Biochemist: The target is major sperm protein from Rhabditida, with this sequence: MADAPPPEAAGAPPPDAAGGQAVLSIDPPVACVPASGGQSVHQVTNPTGLRLAFKVKSTNNNDYRLKPVYGIVEPSSATAIEITRSAGPPKEDKFVILFKEAPPNSDPATLFKDGTAIGEINLPVNAQ

The starting binder is a nanobody: QVQLQESGGGLVQAGGSLRLSCAASGSVISDYTVDWDRQAPGKQRELVATILPNGVALYADSVKGRFTISRDNAKNTVYLQMNSLKPEDTAVYYCNAKLWRGPKPVEDYWGQGTQVTVSS

The two are predicted to dock like this:
Amino acid sequence: MADAPPPEAAGAPPPDAAGGQAVLSIDPPVACVPASGGQSVHQVTNPTGLRLAFKVKSTNNNDYRLKPVYGIVEPSSATAIEITRSAGPPKEDKFVILFKEAPPNSDPATLFKDGTAIGEINLPVNAQ
Amino acid sequence: QVQLQESGGGLVQAGGSLRLSCAASGSVISDYTVDWDRQAPGKQRELVATILPNGVALYADSVKGRFTISRDNAKNTVYLQMNSLKPEDTAVYYCNAKLWRGPKPVEDYWGQGTQVTVSS
Repeated sequence: MADAPPPEAAGAPPPDAAGGQAVLSIDPPVACVPASGGQSVHQVTNPTGLRLAFKVKSTNNNDYRLKPVYGIVEPSSATAIEITRSAGPPKEDKFVILFKEAPPNSDPATLFKDGTAIGEINLPVNAQ
Repeated sequence: QVQLQESGGGLVQAGGSLRLSCAASGSVISDYTVDWDRQAPGKQRELVATILPNGVALYADSVKGRFTISRDNAKNTVYLQMNSLKPEDTAVYYCNAKLWRGPKPVEDYWGQGTQVTVSS
């Protein structure tokens, strides 16, 4: 297994027991999808007054489609992430949601090109 | 119900320091996200700093390195330490406490504000 955090995320955030000292929260906190294929939808909540950008990474890009891969969570707001799994053998996978401050009128995809983030959340995936 | 009372504002010379307090009563705010906002005359209210229940703090770029937000749950109080103050920090400072039980806050309380004036 390769290291779950990507090498591009220079200055990786400190780990913790429940997904780090996360700023963003995600609900449901586990993605449960059938191994035969299915969809899981998660709310990502930003409880702060800061505009935050996020990037979703997968340990398994072959079996999952993510929508969106990049996004913004406005201050004191939430947004949805949809995970769609194609059929395949049951596995344990995870998604890593990196986040950082987003200046006004910024493009989240561009913001992550420098490989920086201020934190991350893990979203475990249970495909049965 | 939560009541929030700001204190610690006043007049200070540029380069000086102030410590603002946001004391909560009525209920414990240890599980709340607490923000300090400010509003200068003729300007829109803006976020200064935020502290989450887990202790993580975030700051607006204009105050990074100069301001520190902290919480003392035993005193049911959140602080804003303001160092290296500039005339552009002159504003009314408000504290805001929100309780999050999902994608929307279920409780949202504001203090009445405290004036900070930084003279040149």

Where do they meet?

Structural biologist: Every structure and outcome here is a computed prediction, with no measured affinity behind it. Numbering runs sequentially along each chain, without an antibody scheme.

The binder's CDR2 lies against target Gln21 to Val23, Thr48, Leu50 and Ile118. In CDR3, binder Trp100 covers target Thr45, Pro47 and Ser76. From the binder's framework, Leu47 rests on target Gly49 and Leu50, while Lys64 forms a salt bridge with target Glu101, which also lies near the like-charged binder Asp61.

Biochemist: Binder Gly102, in CDR3, grazes target Thr45. Does Gly102Lys make the association less stable?

Structural biologist: Yes, the predicted association is far less stable, with no reliable pose, so the starting design remains the current lead. The loop may need glycine's small size or backbone freedom.

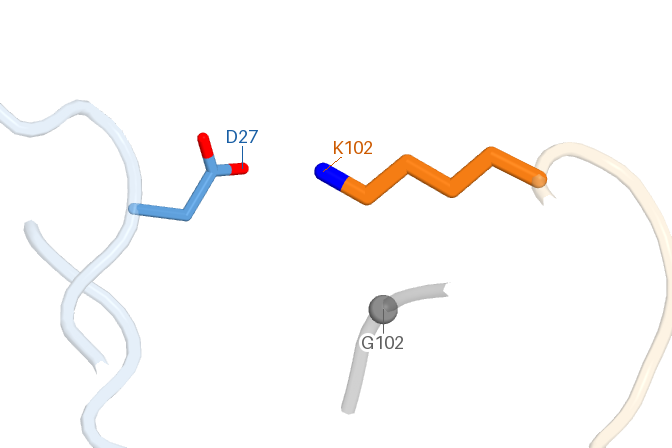
Gly102Lys overlaid on the starting pose near target Asp27, with the old side chain gray, the new one orange and target residues blue. Each close-up shows one of several predicted models, with close polar atoms joined by dashes; the discussion ignores those that don't recur across predictions.

Biochemist: Next is Val56Leu + Ala57Asn + Trp100Phe + Pro105Arg. Binder Val56 contacts target Gln21 and Val23, and Trp100 covers the target's Pro47 patch; the other two have no steady partner. Is binding tighter or looser?

Structural biologist: Tighter in the prediction, and this becomes the current lead. The pose shifts. Binder Leu56 adds target Ala22, Phe100 keeps the tryptophan's partners, Arg105 reaches target Ser76, and Asn57 makes no lasting contact. Binder Thr33 now meets target Pro47 and Thr48. Target Glu101 gains a backbone hydrogen bond with binder Asp61 but loses its salt bridge. The fit may be closer overall, though no single substitution can take the credit.

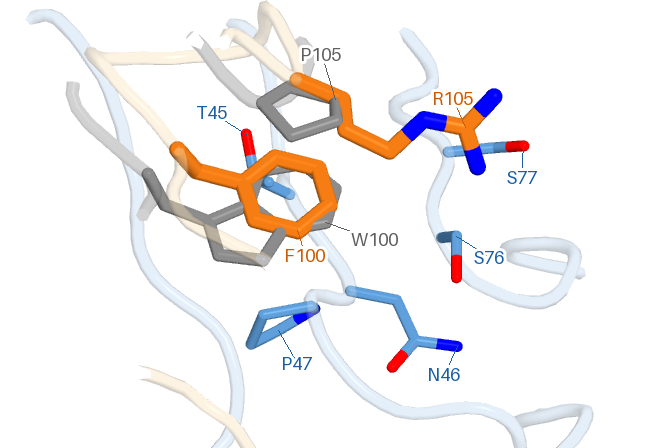
Trp100Phe + Pro105Arg beside target Thr45, Pro47 and Ser76.

Biochemist: Binder Asp35, in CDR1, hydrogen-bonds to the backbone of target Gly49. Binder Thr50, Leu56 and Phe100 rest on target Thr48, Gln21 to Val23, and the Pro47 patch, respectively. Would Asp35Leu + Thr50Ser + Leu56Phe + Phe100Leu compromise the hold?

Structural biologist: Yes, the modelled hold is far weaker, and no convincing pose emerges. Leucine cannot make aspartate's side-chain hydrogen bond, which is one possible cause among four changes.

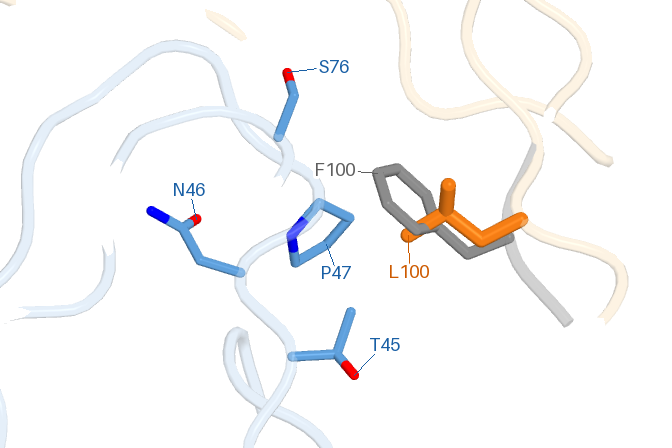
Phe100Leu overlaid on the lead's pose, near target Thr45, Pro47 and Ser76.

Biochemist: Binder Tyr59, in CDR2, brushes target Leu50 and Glu101. In the model, does Tyr59Ile tighten or loosen the complex?

Structural biologist: It tightens the modelled complex and joins the current lead. Binder Ile59 only skims target Glu101, but binder Asp61 now packs against that glutamate, while binder Pro103 leaves target Gln43. Removing the ring may let neighbouring residues settle, although the contacts explain little.

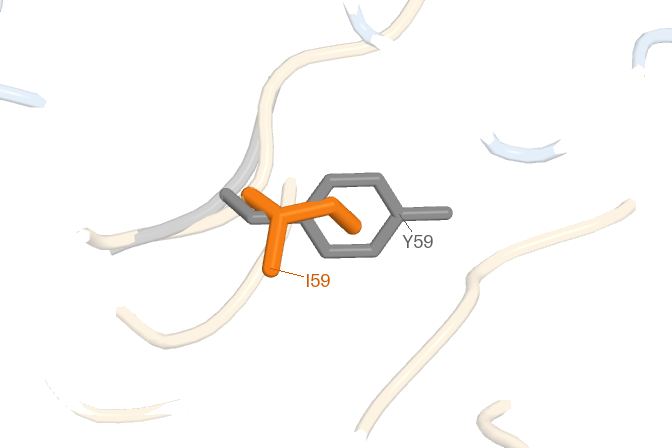
Tyr59Ile with the old binder overlaid on the new pose and no target residue close enough to draw.

Biochemist: Binder Gly55, also in CDR2, has no steady partner. Should Gly55Leu be considered a gain-of-binding mutant?

Structural biologist: No, predicted binding is about the same, so glycine stays. The leucine finds no partner either. Binder Leu52 gains target Pro47, and binder Leu58 gains the target's own Leu52. Meanwhile binder Asn54 loses its hydrogen bond to target Ala22, and binder Phe100 loses target Thr45. These changes may cancel out.

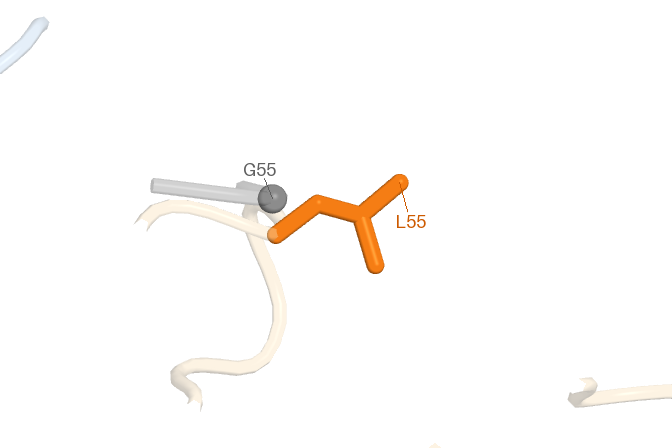
Gly55Leu, with no target residue close enough to draw.

Biochemist: Binder Asn54 bonds to the backbone of target Ala22, and binder Leu58 sits against target Val23, Leu50 and Ile118. Binder Asn57 grazes target Ala10 and Gly11, as binder Pro103 does target Thr45 and Ala78. Does Asn54Leu + Asn57Leu + Leu58Ile + Pro103Tyr destabilize the association?

Structural biologist: Yes, greatly in the prediction, leaving no dependable pose. Losing a hydrogen bond and reshaping a hydrophobic contact could both contribute.

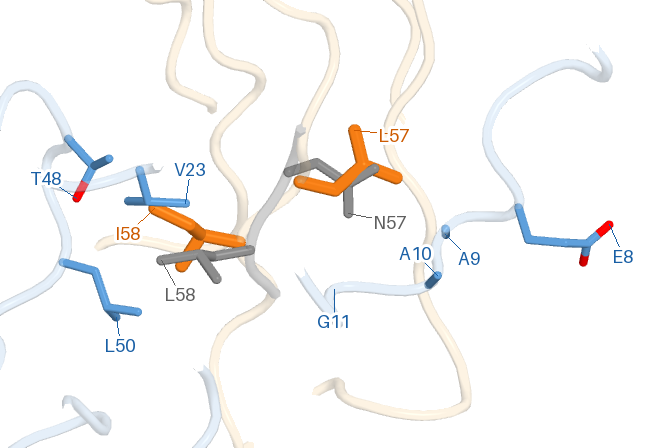
Asn57Leu + Leu58Ile overlaid on the lead's pose, near target Ala10, Gly11, Val23 and Leu50.

Biochemist: Consider Asp35Thr + Leu56Arg + Gly102Ala + Arg105Ser. The first two positions engage target Gly49 and Gln21 to Val23; the others lightly touch target Thr45 and Ser76. Does this mutant bind more tightly or more loosely than the current lead?

Structural biologist: Far more loosely, by prediction, and its placement is uncertain. Arginine puts a charge where valine and leucine both meet the nonpolar target Val23, and threonine may miss the bond to target Gly49. Either could hurt.

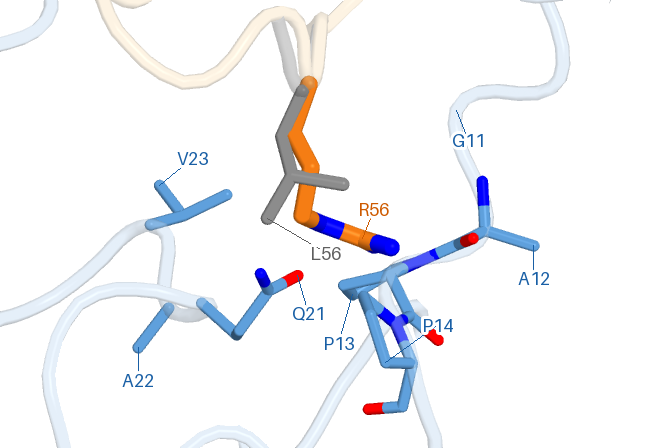
Leu56Arg overlaid on the lead's pose, near target Gln21, Ala22 and Val23.

Biochemist: Binder Thr33 lies on target Pro47 and Thr48. Binder Leu52 and Leu58 share target Val23, and binder Asn57 skims target Ala10 and Gly11. Would Thr33Ala + Leu52Tyr + Asn57Ile + Leu58Ser compromise the hold?

Structural biologist: Yes, the computed hold suffers badly, with no clear pose. Serine at binder position 58 would probably leave the target's hydrophobic patch poorly covered, but its effect is not isolated.

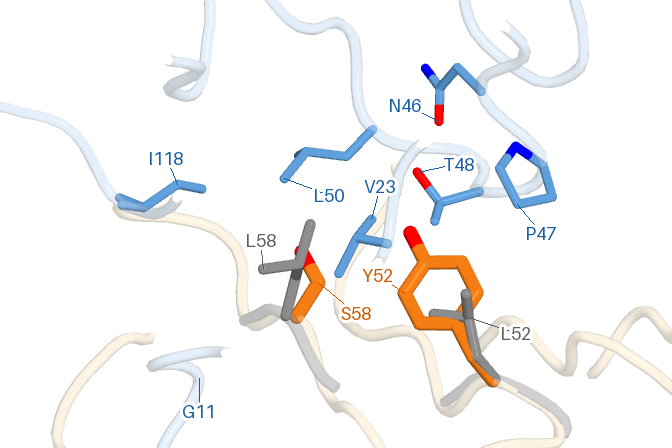
Leu52Tyr + Leu58Ser overlaid on the lead's pose, near target Val23, Leu50 and Ile118.

Biochemist: Asp35Asn + Leu58Gly + Phe100Leu + Pro103Ala changes the residues facing target Gly49, the Val23 patch, the Pro47 patch and, marginally, Thr45 and Ala78. Does the complex tighten or loosen?

Structural biologist: The modelled complex loosens sharply and has no trustworthy arrangement. Removing one side chain and shrinking two others plausibly costs packing on both patches.

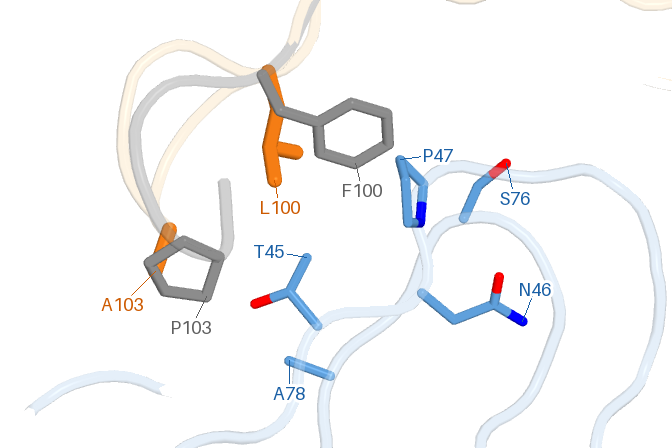
Phe100Leu + Pro103Ala overlaid on the lead's pose, near target Thr45, Pro47, Ser76 and Ala78.

Biochemist: Back to binder Thr33, the CDR1 residue against target Pro47 and Thr48. Is Thr33Gln alone a gain-of-binding mutant?

Structural biologist: No, it loses predicted binding. The nanobody adopts a different pose, with its Gln33 just brushing target Pro28, Pro29 and Val30. The longer side chain may not fit where compact threonine sits.

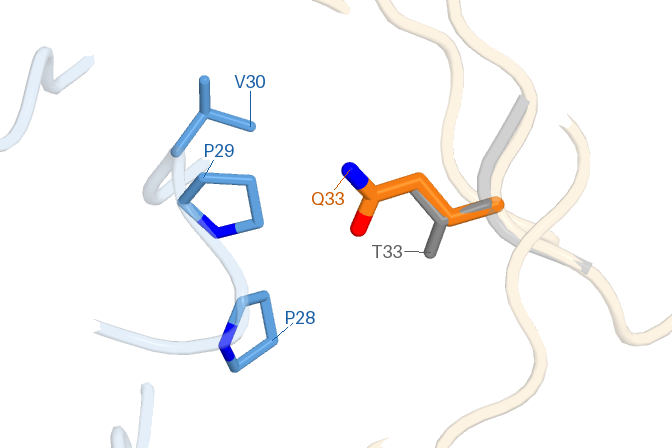
Thr33Gln near target Pro28, Pro29 and Val30, with the old binder overlaid on the new pose.

Biochemist: Binder Thr50 and Leu56 press against target Thr48 and Gln21 to Val23, respectively. Binder Asn57 skims target Ala10 and Gly11, and binder Arg105 grazes target Ser76. Does Thr50Asn + Leu56Thr + Asn57Gln + Arg105Thr make the association less stable?

Structural biologist: Yes, far less stable in the model, with no settled pose. Two packing residues in CDR2 become more polar, which may make them costlier to bury.

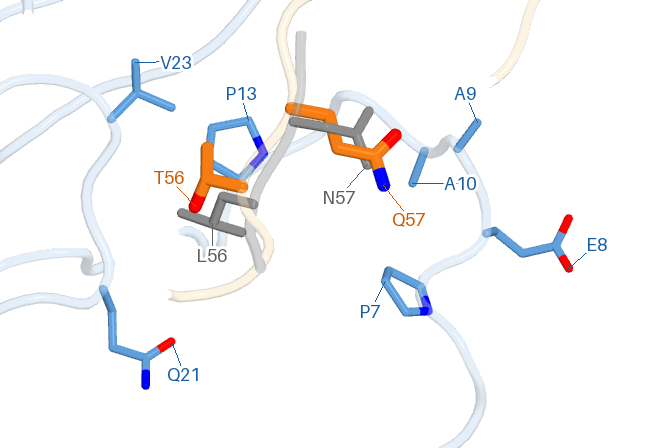
Leu56Thr + Asn57Gln overlaid on the lead's pose, near target Ala10, Gln21 and Val23.

Biochemist: What about Asp35Thr by itself, at the residue that bonds to the backbone of target Gly49? Tighter or looser?

Structural biologist: Much looser, as predicted, and without a credible pose. A carboxylate is a good acceptor for a backbone NH, and the shorter, neutral threonine probably cannot replace it. This substitution could be enough to explain the earlier combination that contains it.

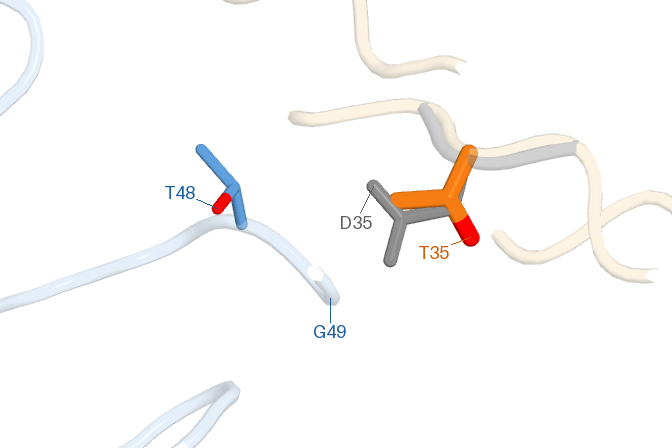
Asp35Thr overlaid on the lead's pose, near target Thr48 and Gly49.

Biochemist: Binder Phe100 covers target Thr45, Pro47 and Ser76. Would Phe100His compromise the hold?

Structural biologist: Yes, the expected hold is far weaker, and no pose is well supported. Tryptophan and phenylalanine both pack here, and proline rings sit well against aromatic faces. Histidine is aromatic too, but perhaps too small and polar.

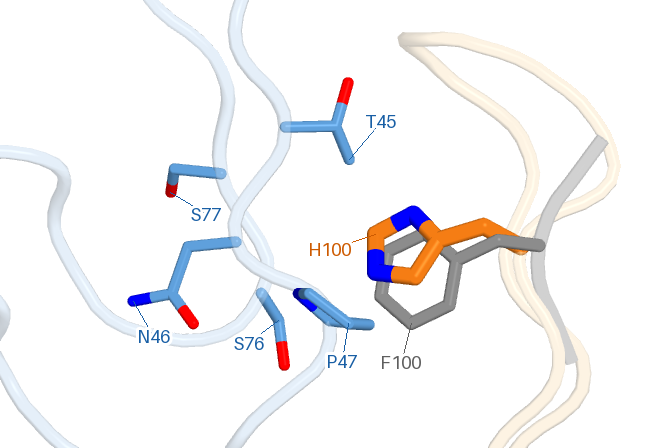
Phe100His beside target Thr45, Pro47 and Ser76.

Biochemist: Take Thr50Phe + Leu52Lys + Asn57Tyr + Phe100Leu. In order, the old residues meet target Thr48, Val23, the edge of Ala10 and Gly11, and the Pro47 patch. Does the modelled complex tighten or loosen?

Structural biologist: It loosens greatly in the model, which cannot place the binder reliably. Crowding at target Thr48, a charge beside target Val23 and loss of the ring over target Pro47 are all candidates.

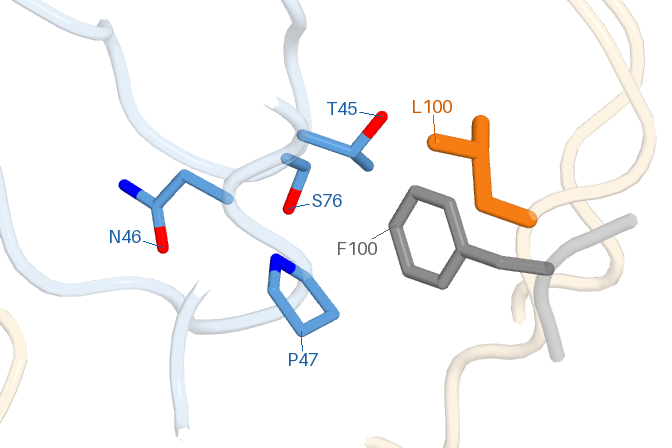
Phe100Leu overlaid on the lead's pose, beside target Thr45, Asn46, Pro47 and Ser76.

Biochemist: Binder Arg105, in CDR3, makes only glancing contact with target Ser76. Does Arg105Tyr gain binding?

Structural biologist: No, predicted binding falls steeply, with no reliable pose. So slight a contact does not explain this, especially as the starting design docks with proline here.

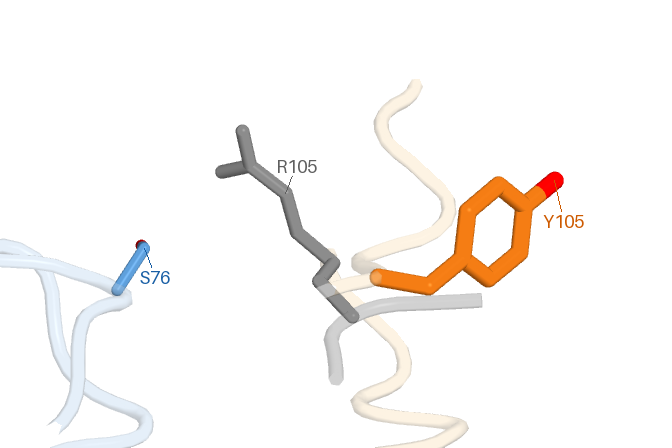
Arg105Tyr beside target Ser76.

Biochemist: Binder Leu56 and Leu58 flank target Val23, binder Asn57 grazes target Ala10 and Gly11, and binder Ile59 skims target Glu101. Does Leu56Tyr + Asn57Phe + Leu58Tyr + Ile59Thr destabilize the association?

Structural biologist: Yes, the computed association is far less stable, and the pose shifts. Binder Tyr56 keeps target Gln21 and Val23 but loses Ala22; binder Tyr58 keeps target Leu50 and Ile118 but loses Val23. Binder Phe57 reaches target Pro13 and Pro14, and binder Pro103 regains target Gln43. Binder Thr59 has no steady partner, and Asp61 loses its packing and backbone bond with target Glu101. The larger rings may displace CDR2, costing more than the new contacts return.

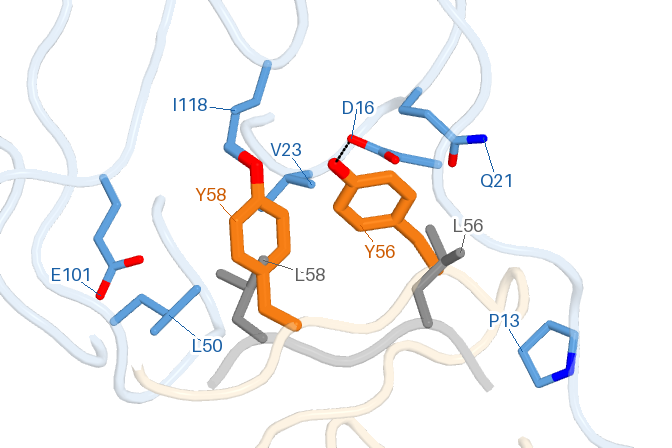
Leu56Tyr + Leu58Tyr beside target Gln21, Val23, Leu50 and Ile118.

Biochemist: Binder Asp35 and Thr50 engage target Gly49 and Thr48, while binder Ile59 and Gly102 brush target Glu101 and Thr45. Would Asp35Tyr + Thr50His + Ile59Arg + Gly102Ala compromise the hold?

Structural biologist: Yes, severely in the prediction, with no convincing pose, so the current lead stands. Two rings replace short side chains against the same target loop and may crowd it, though the other substitutions could contribute.

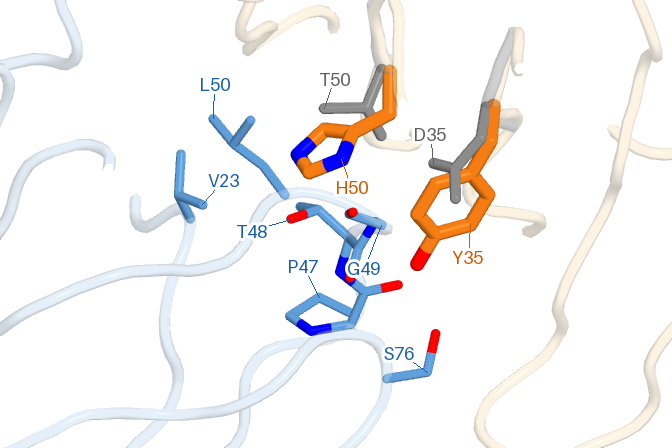
Asp35Tyr + Thr50His overlaid on the lead's pose, near target Pro47, Thr48, Gly49 and Leu50.

Biochemist: Which design comes out best?

Structural biologist: The one carrying Val56Leu + Ala57Asn + Tyr59Ile + Trp100Phe + Pro105Arg. Its predicted binding is far better than the start's, with moderate confidence in the interface. Its sequence is: QVQLQESGGGLVQAGGSLRLSCAASGSVISDYTVDWDRQAPGKQRELVATILPNGLNLIADSVKGRFTISRDNAKNTVYLQMNSLKPEDTAVYYCNAKLFRGPKRVEDYWGQGTQVTVSS

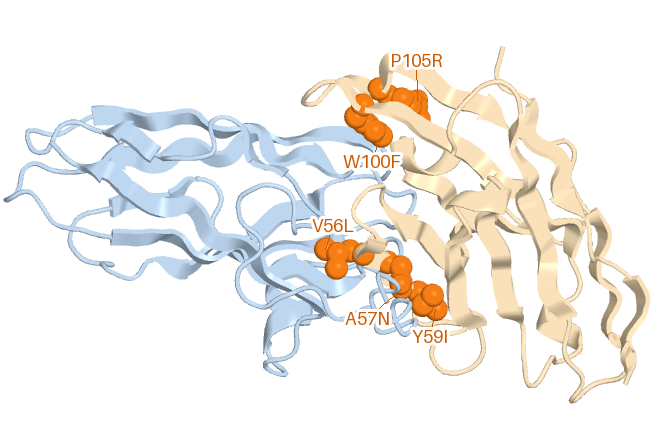
The final complex, with the target pale blue, the binder pale orange and side chains that differ from the start as orange spheres.

Biochemist: So what does this target want from a binder?

Structural biologist: The predictions favor a close fit around the target's Pro47 to Leu50 loop. On the binder, that means compact Thr33, Asp35 for a backbone hydrogen bond and a hydrophobic aromatic ring at position 100, each supported by a single substitution. Binder Leu47 and Thr50 add packing, and binder Lys98 hydrogen-bonds to target Ser76 and the backbone of target Pro47.

Around target Val23, they favor leucines at binder positions 52, 56 and 58, with binder Asn54 bonding to target Ala22, although that evidence comes from contacts and combined substitutions. At the binder's margins, they prefer isoleucine to tyrosine at 59, glycine to lysine at 102, and arginine to tyrosine at 105, despite faint contacts. They argue against lengthening binder residue 33, replacing its Asp35 or putting histidine at 100, and more tentatively against bulky rings, charges or small polar groups in place of its CDR2 leucines.